# Substitutions in a minibinder against a NifB/NifX family protein

The target is a NifB/NifX family molybdenum-iron cluster-binding protein from Aminiphilus.

Target sequence: MIAVSAEEAHASSDVSSRFARAPFVLLFSDEGVFSEALVGEGGVDSGAGGTMVRKLAERGVTDVLLPQVGPKAGAALAAAGMHAWGLFGDAWSAERAVRAFLAGELREMPL

Starting binder: MSELAREARDFAIIVEILRPRYQRAVREHGGPDSPRARRVLRIENRARRFLGRLRREVREEEAREAAANQ

Predicted complex (target, then binder):
Amino acid sequence: MIAVSAEEAHASSDVSSRFARAPFVLLFSDEGVFSEALVGEGGVDSGAGGTMVRKLAERGVTDVLLPQVGPKAGAALAAAGMHAWGLFGDAWSAERAVRAFLAGELREMPL
Amino acid sequence: MSELAREARDFAIIVEILRPRYQRAVREHGGPDSPRARRVLRIENRARRFLGRLRREVREEEAREAAANQ
Repeated sequence: MIAVSAEEAHASSDVSSRFARAPFVLLFSDEGVFSEALVGEGGVDSGAGGTMVRKLAERGVTDVLLPQVGPKAGAALAAAGMHAWGLFGDAWSAERAVRAFLAGELREMPL
Repeated sequence: MSELAREARDFAIIVEILRPRYQRAVREHGGPDSPRARRVLRIENRARRFLGRLRREVREEEAREAAANQ
């Protein structure tokens, strides 16, 4: 499963720059098919990254696509054995991000 | 339950999800010494160390709260 932080709960959504505190995190199959939208953890004061990482792990997520990741969320992703991939530069949609990932066009972020 | 305690609980679940992956890698990728199995074990060990740190922080928080309430 592939996860993308998003502003809306649909596959064509703009990507959100906030991981766990994005309004939504969208899940796609390894074939790039939209599967599920998770509501973000934006309402919690701390621990939002860890809770989101747990939810992603439960759903078999191995790769996360996002513009940036903070050090605490990055530590949680790394400890869970997930890889983060950078959506740098241009505005991204979740579908475009997943296509770029499957095409091998994204760069892995060091965690 | 505090946010820190919830984070520790969430991470305990992550460790349980990772635990069977090592045995599967051993079966499927040439035994316990294969590069794939060793990598998977390192990931699990990192997750266990991270959980240990969280649990220690929870215990310290609880001790501070107990002292403040005496």

All structures and outcomes here are a model's predictions, plausible but unverified by experiment.

## 1. Phe11Arg + Ile17Asn

Both positions lie in the binder's first helix, with no assignable contacts because the starting design has no reliable placement on the target. The mutant is predicted to bind worse. It also lacks a dependable pose, so contacts cannot explain the decline.

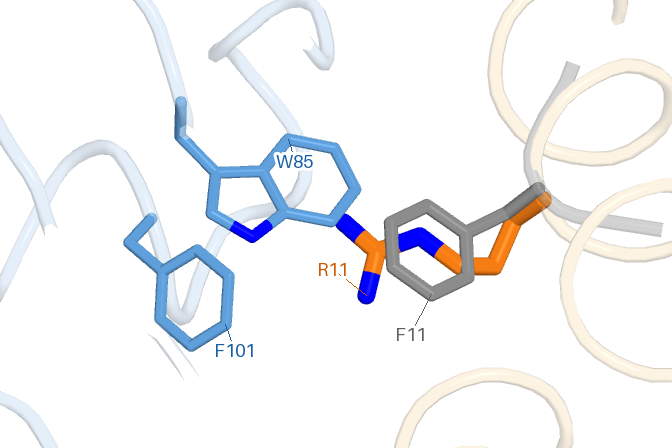
Phe11Arg near target Trp85 and Phe101, with the old binder laid onto the new pose (old side chain gray, new orange, target residues blue). Dashes in these pictures mark polar contacts in a single prediction; only those that persist from model to model count as bonds in the text.

## 2. Glu3Asp + Phe11Leu + Ile17Tyr

These first-helix substitutions also begin from the unplaced starting design. Predicted affinity decreases. The model still cannot position the binder, and the start remains the running best.

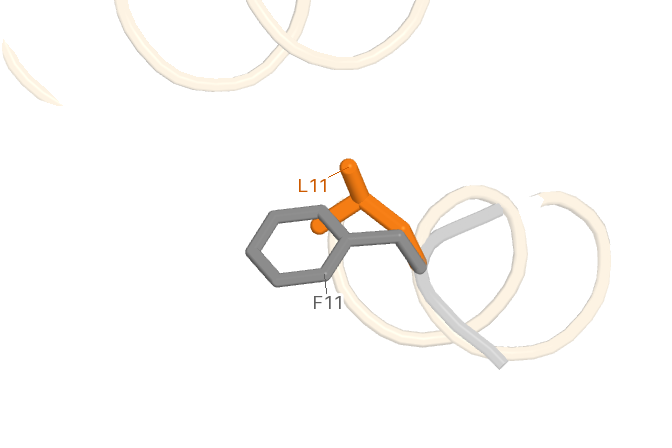
Phe11Leu, with the old binder laid onto the new pose and no target residue close enough to draw.

## 3. Asp10Glu + Ile14Val

One first-helix side chain lengthens and another shrinks, neither having known partners. The predicted effect is strongly positive, and this pair becomes the running best.

The binder now docks. Glu10 lies against target Gly50 and Thr51, hydrogen-bonds to Thr51 and forms a salt bridge with Arg54. Val14 nestles against target Arg54, Ala57 and Ala80. Longer reach and reduced bulk may together let the helix sit close, though their contributions are not separated.

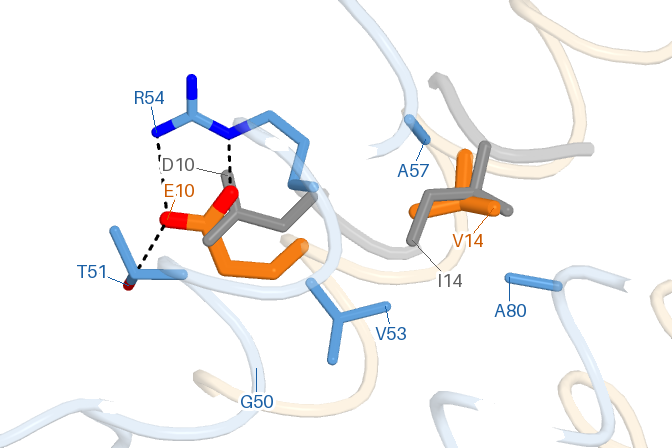
Asp10Glu and Ile14Val with target Gly50, Thr51, Val53, Arg54, Ala57 and Ala80.

## 4. Glu7Asp + Arg46Leu + Phe50Leu

Binder Glu7 grazes target Lys72. On the binder's second helix, Arg46 rests on target Ala79, and Phe50 covers Ala75, Ala76 and Ala79. The mutant is predicted to bind much worse and loses its defined pose. Alanines expose little side chain, so leucine may cover them less well than a broad ring does.

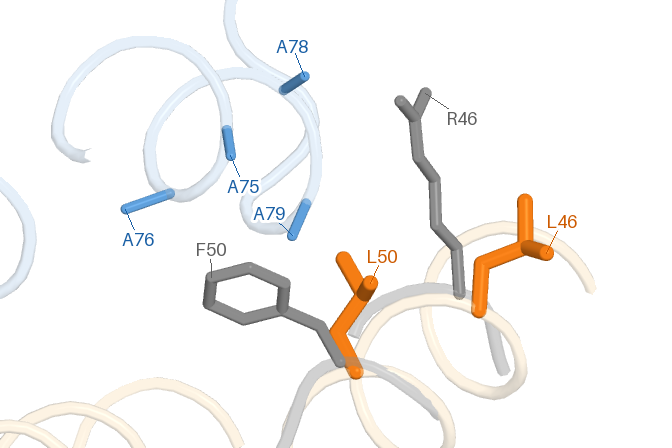
Arg46Leu and Phe50Leu laid onto the earlier pose, beside target Ala75, Ala76, Ala78 and Ala79.

## 5. Glu10Asp + Arg36Ala + Phe50Tyr

Binder Glu10 engages target Gly50, Thr51 and Arg54, and Phe50 covers the alanine patch. Arg36, in the second helix, has no lasting partner. The combination is computed to be highly unfavorable.

Asp10 keeps the hydrogen bond and salt bridge but no longer reaches target Gly50, while Tyr50 retains the ring's contacts. The shorter acid may fit less snugly, or losing Arg36 may affect the binder itself.

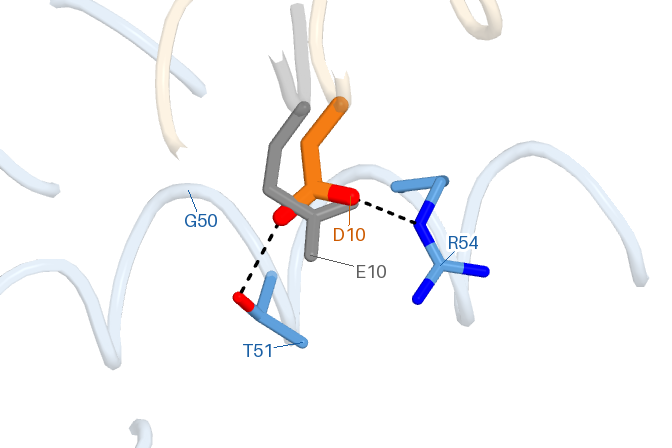
Glu10Asp with target Gly50, Thr51 and Arg54.

## 6. Glu3Pro + Phe11Met

Binder Glu3 touches target Ser46 and pairs with Lys72, while Phe11 spans Ala76, Ala79 and Ala80. Predicted affinity falls sharply.

Pro3 keeps Ser46 but cannot form the salt bridge. Met11 holds only Ala79, and binder Phe50 slips off Ala76. A flexible chain probably replaces the ring poorly, although proline may also disturb the helix.

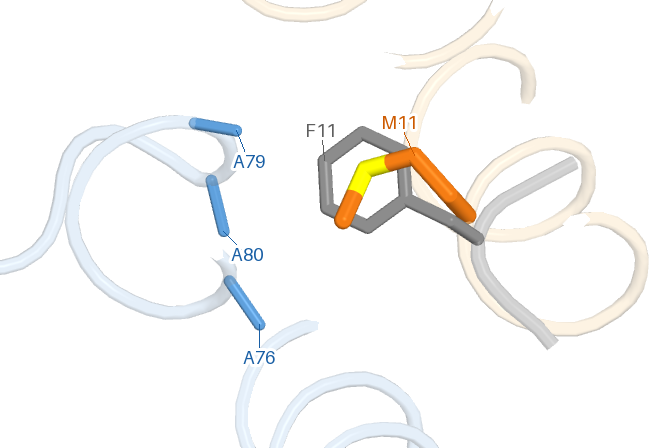
Phe11Met with target Ala76, Ala79 and Ala80.

## 7. Glu7Leu + Arg21Gln

Both first-helix residues make light contact, Glu7 with target Lys72 and Arg21 with Ala57 and Gly60. The predicted effect is strongly negative.

Leu7 merely brushes target Gly50 and Ala76, and Gln21 finds no consistent partner. These small contact changes hardly explain the drop, though the lost charges might matter.

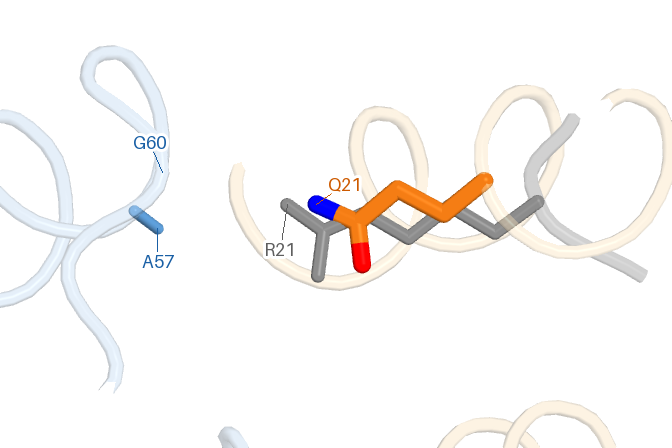
Arg21Gln with target Ala57 and Gly60.

## 8. Glu3Tyr + Phe11Leu + Ile43Lys

Binder Glu3 meets target Ser46 and Lys72, and Phe11 lies over the alanines. Ile43, on the second helix, skims target Ala79, Ala80 and Gly81. This mutant is predicted to bind far worse, with no reliable docking. Removing a ring and placing a charge beside a nonpolar surface are both plausible causes.

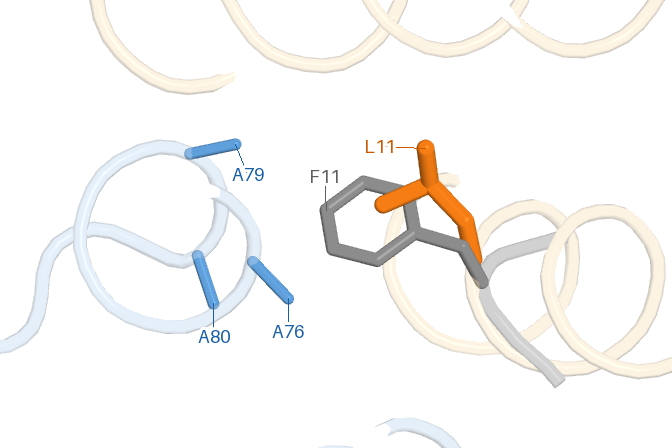
Phe11Leu laid onto the earlier pose, beside target Ala76, Ala79 and Ala80.

## 9. Arg6Leu + Glu10Trp + Ile13Trp

Along the binder's first helix, Arg6 grazes target Ser46, Gly47 and Thr51, Glu10 bonds to Thr51 and Arg54, and Ile13 leans on Arg54. Predicted affinity decreases greatly, and the pose becomes uncertain. Tryptophan cannot supply the salt bridge, and two bulky rings may crowd target Arg54.

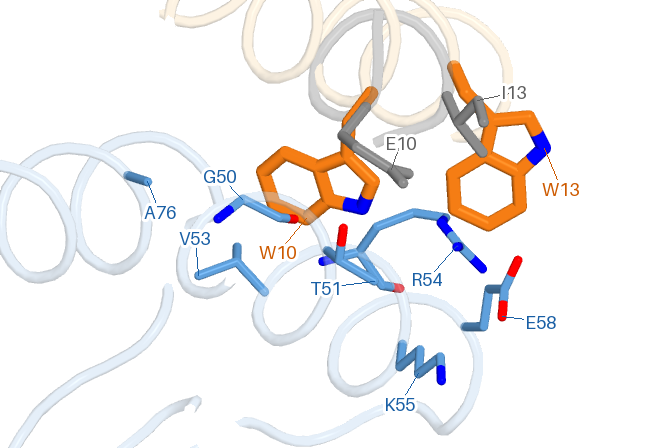
Glu10Trp and Ile13Trp laid onto the earlier pose, near target Gly50, Thr51, Arg54 and Glu58.

## 10. Phe11Val + Val14Ile + Phe50Tyr

Binder Phe11 and Phe50 share the alanine patch, while Val14 contacts target Arg54, Ala57 and Ala80. The set is computed to be very unfavorable, and its placement is unresolved. Valine may be too short at position 11. Ile14, also present in the unplaced start, may be too large for its site.

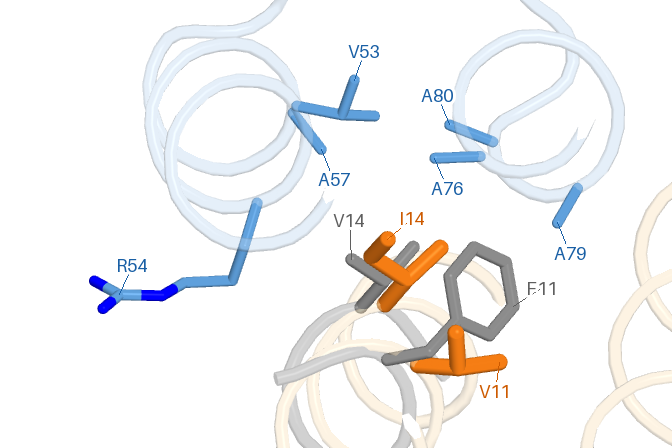
Val14Ile and Phe11Val with target Val53, Arg54, Ala57, Ala76, Ala79 and Ala80.

## 11. Met1Ser + Glu3His

Met1, at the binder's nonhelical tip, has no persistent contact, while Glu3 meets target Ser46 and Lys72. The predicted effect is negative.

Ser1 stays free, and His3 keeps Ser46 without the salt bridge. Binder Glu10 also loses target Gly50, suggesting a small shift of the helix.

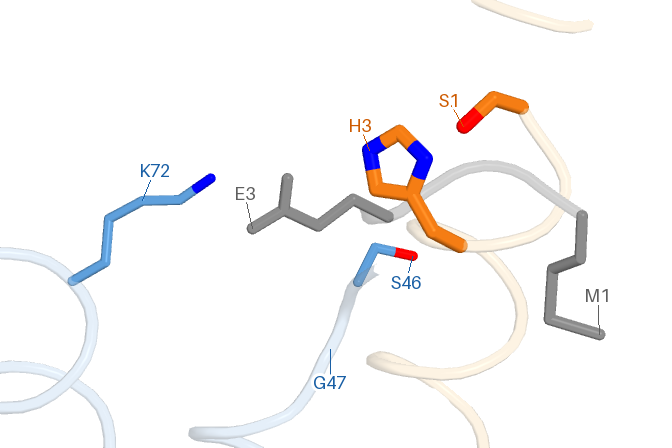
Glu3His and Met1Ser with target Ser46, Gly47 and Lys72.

## 12. Pro20Ser + Phe50Tyr + Gly52Ala

Binder Pro20 in the first helix and Gly52 in the second have no regular target partners. Phe50 covers target Ala75, Ala76 and Ala79. The mutant is predicted to bind better, and all three substitutions enter the running best.

Tyr50 covers the same alanines, Ser20 and Ala52 stay off the target, and binder Arg21 gains a hydrogen bond to the backbone of target Ala57. Replacing proline and glycine may steady the helices, but no substitution is isolated. Tyr50 is evidently tolerated here, which points toward its companions as the trouble in mutants 5 and 10.

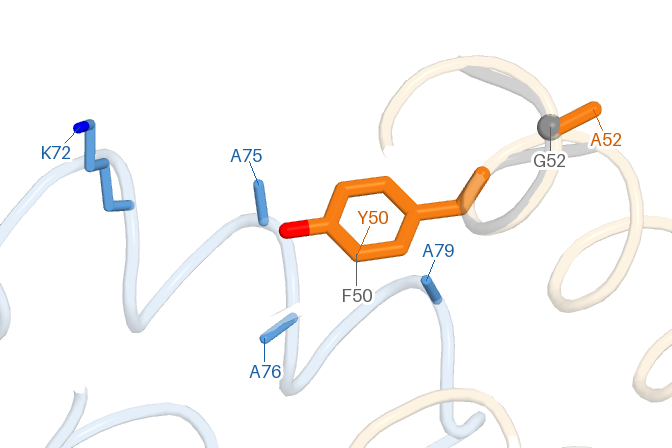
Phe50Tyr and Gly52Ala with target Lys72, Ala75, Ala76 and Ala79.

## 13. Arg21Ala + Ala47Leu

Binder Arg21 hydrogen-bonds to the backbone of target Ala57, and Ala47, on the second helix, lightly touches Ala79. Predicted affinity drops steeply, and no trustworthy pose remains. Alanine cannot make that side-chain bond, and leucine may wedge the two proteins apart.

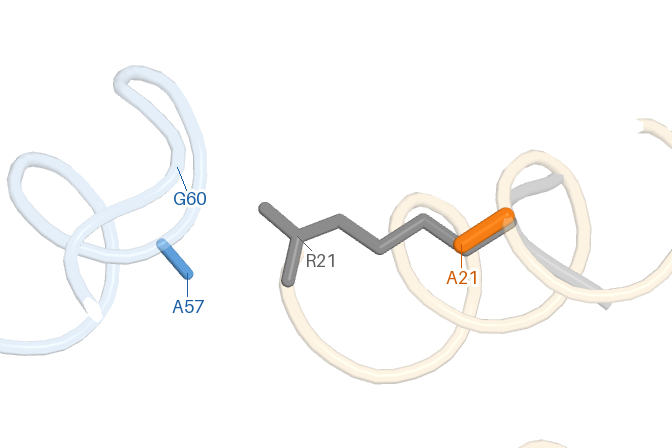
Arg21Ala laid onto the earlier pose, beside target Ala57 and Gly60.

## 14. Glu3Lys + Ile17Gln

In the running best, Glu3 contacts only target Ser46, and Ile17 rests against Ala57 and Glu58. The pair is computed to be strongly unfavorable and leaves the binder unplaced. Lys3 may be repelled by target Lys72, while glutamine gives up a branched, nonpolar surface.

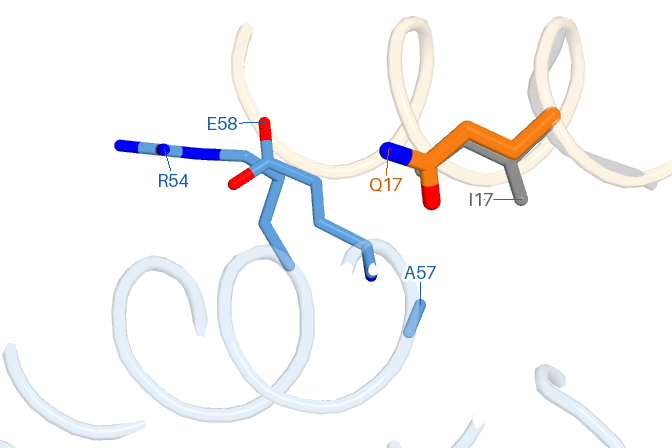
Ile17Gln laid onto the earlier pose, beside target Arg54, Ala57 and Glu58.

## 15. Ile13Tyr + Arg46Lys + Ala47Arg

Binder Ile13 leans on target Arg54, Arg46 lies along Ala78 and Ala79, and Ala47 skims Ala79. The mutant is predicted to bind much worse, without a settled pose. Enlarging positions 13 and 47 may again obstruct close approach, and lysine lacks arginine's flat end for lying on alanines.

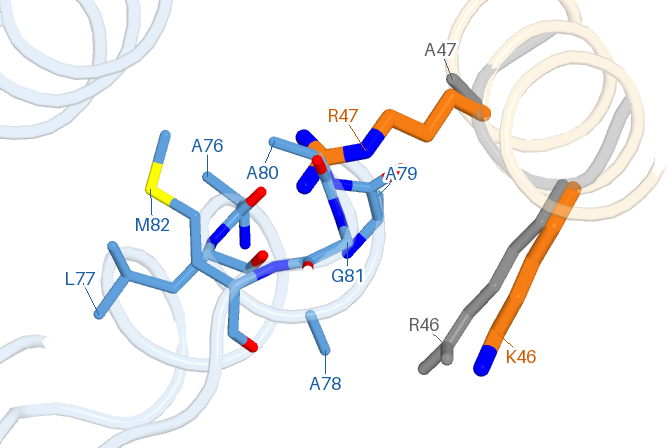
Ala47Arg and Arg46Lys laid onto the earlier pose, beside target Ala76 through Met82.

## 16. Phe11Met + Tyr50Leu

Binder Phe11 covers target Ala76, Ala79 and Ala80, and Tyr50 covers Ala75, Ala76 and Ala79. The predicted effect is large and negative.

Met11 loses Ala80, Leu50 only grazes its alanines, and binder Val14 loses Ala57. Binder Arg6 gains a hydrogen bond to target Ser46, and binder Ala47 presses onto Ala79, but these gains do not compensate. Hydrophobicity alone seems insufficient, with ring shape mattering at one or both positions.

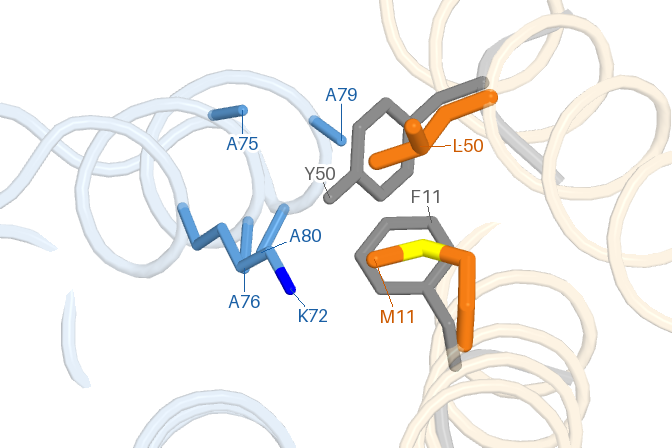
Phe11Met and Tyr50Leu with target Lys72, Ala75, Ala76, Ala79 and Ala80.

## 17. Glu10Leu + Phe11Leu + Leu18Ala

In the binder's first helix, Glu10 bonds to target Thr51 and Arg54, Phe11 spans the alanines, and Leu18 brushes Ala79 and Ala80. Predicted affinity decreases sharply, and docking becomes unreliable. Losing polar bonds and nonpolar coverage together probably leaves too little to hold the helix.

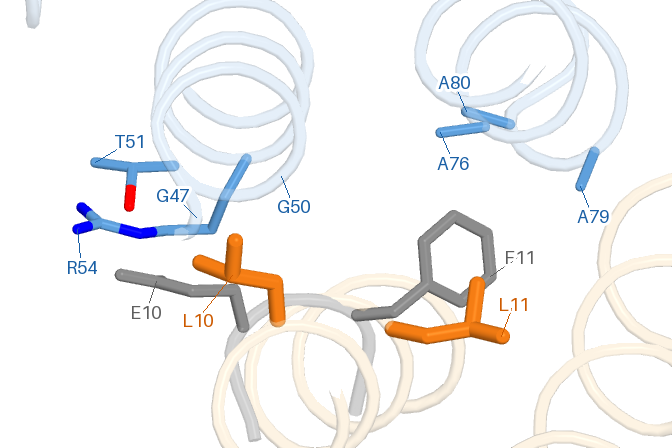
Glu10Leu and Phe11Leu laid onto the earlier pose, near target Gly50, Thr51, Arg54, Ala76, Ala79 and Ala80.

## What this target wants from a binder

The best design is mutant 12, carrying Asp10Glu + Ile14Val + Pro20Ser + Phe50Tyr + Gly52Ala. It has a confidently modelled interface and is predicted to bind far better than the start.

Final binder: MSELAREAREFAIVVEILRSRYQRAVREHGGPDSPRARRVLRIENRARRYLARLRREVREEEAREAAANQ

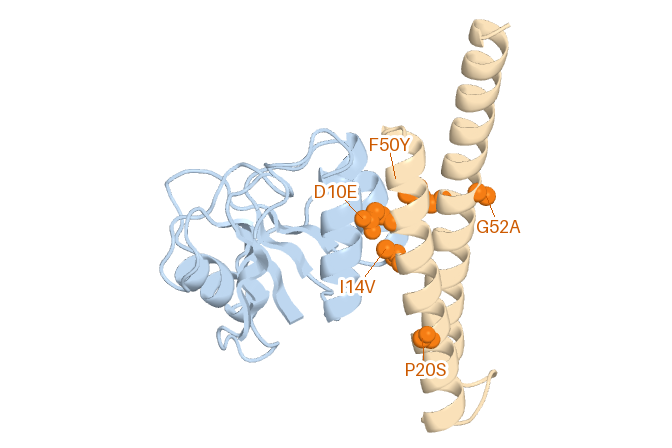
The final complex, with the target pale blue, the binder pale orange and side chains differing from the start as orange spheres.

The predictions favor aromatic rings at binder positions 11 and 50, spread over target Ala75, Ala76, Ala79 and Ala80, with binder Arg46 alongside on Ala78 and Ala79. They favor glutamate at position 10, long enough to meet target Gly50 while bonding to Thr51 and Arg54.

Compact nonpolar side chains suit the stretch around target Arg54 and Ala57, as binder Ile13, Val14 and Ile17 illustrate. At the edges, binder Arg21 reaches the backbone of target Ala57, and binder Glu3 meets target Ser46. Helix-compatible residues at positions 20 and 52 may support this arrangement.

The predictions disfavor swapping the rings for aliphatic chains, shortening or neutralizing Glu10, replacing Glu3 or Arg21, and adding bulk at positions 13, 14 or 47. Because every mutant combines substitutions, each of these preferences remains an inference.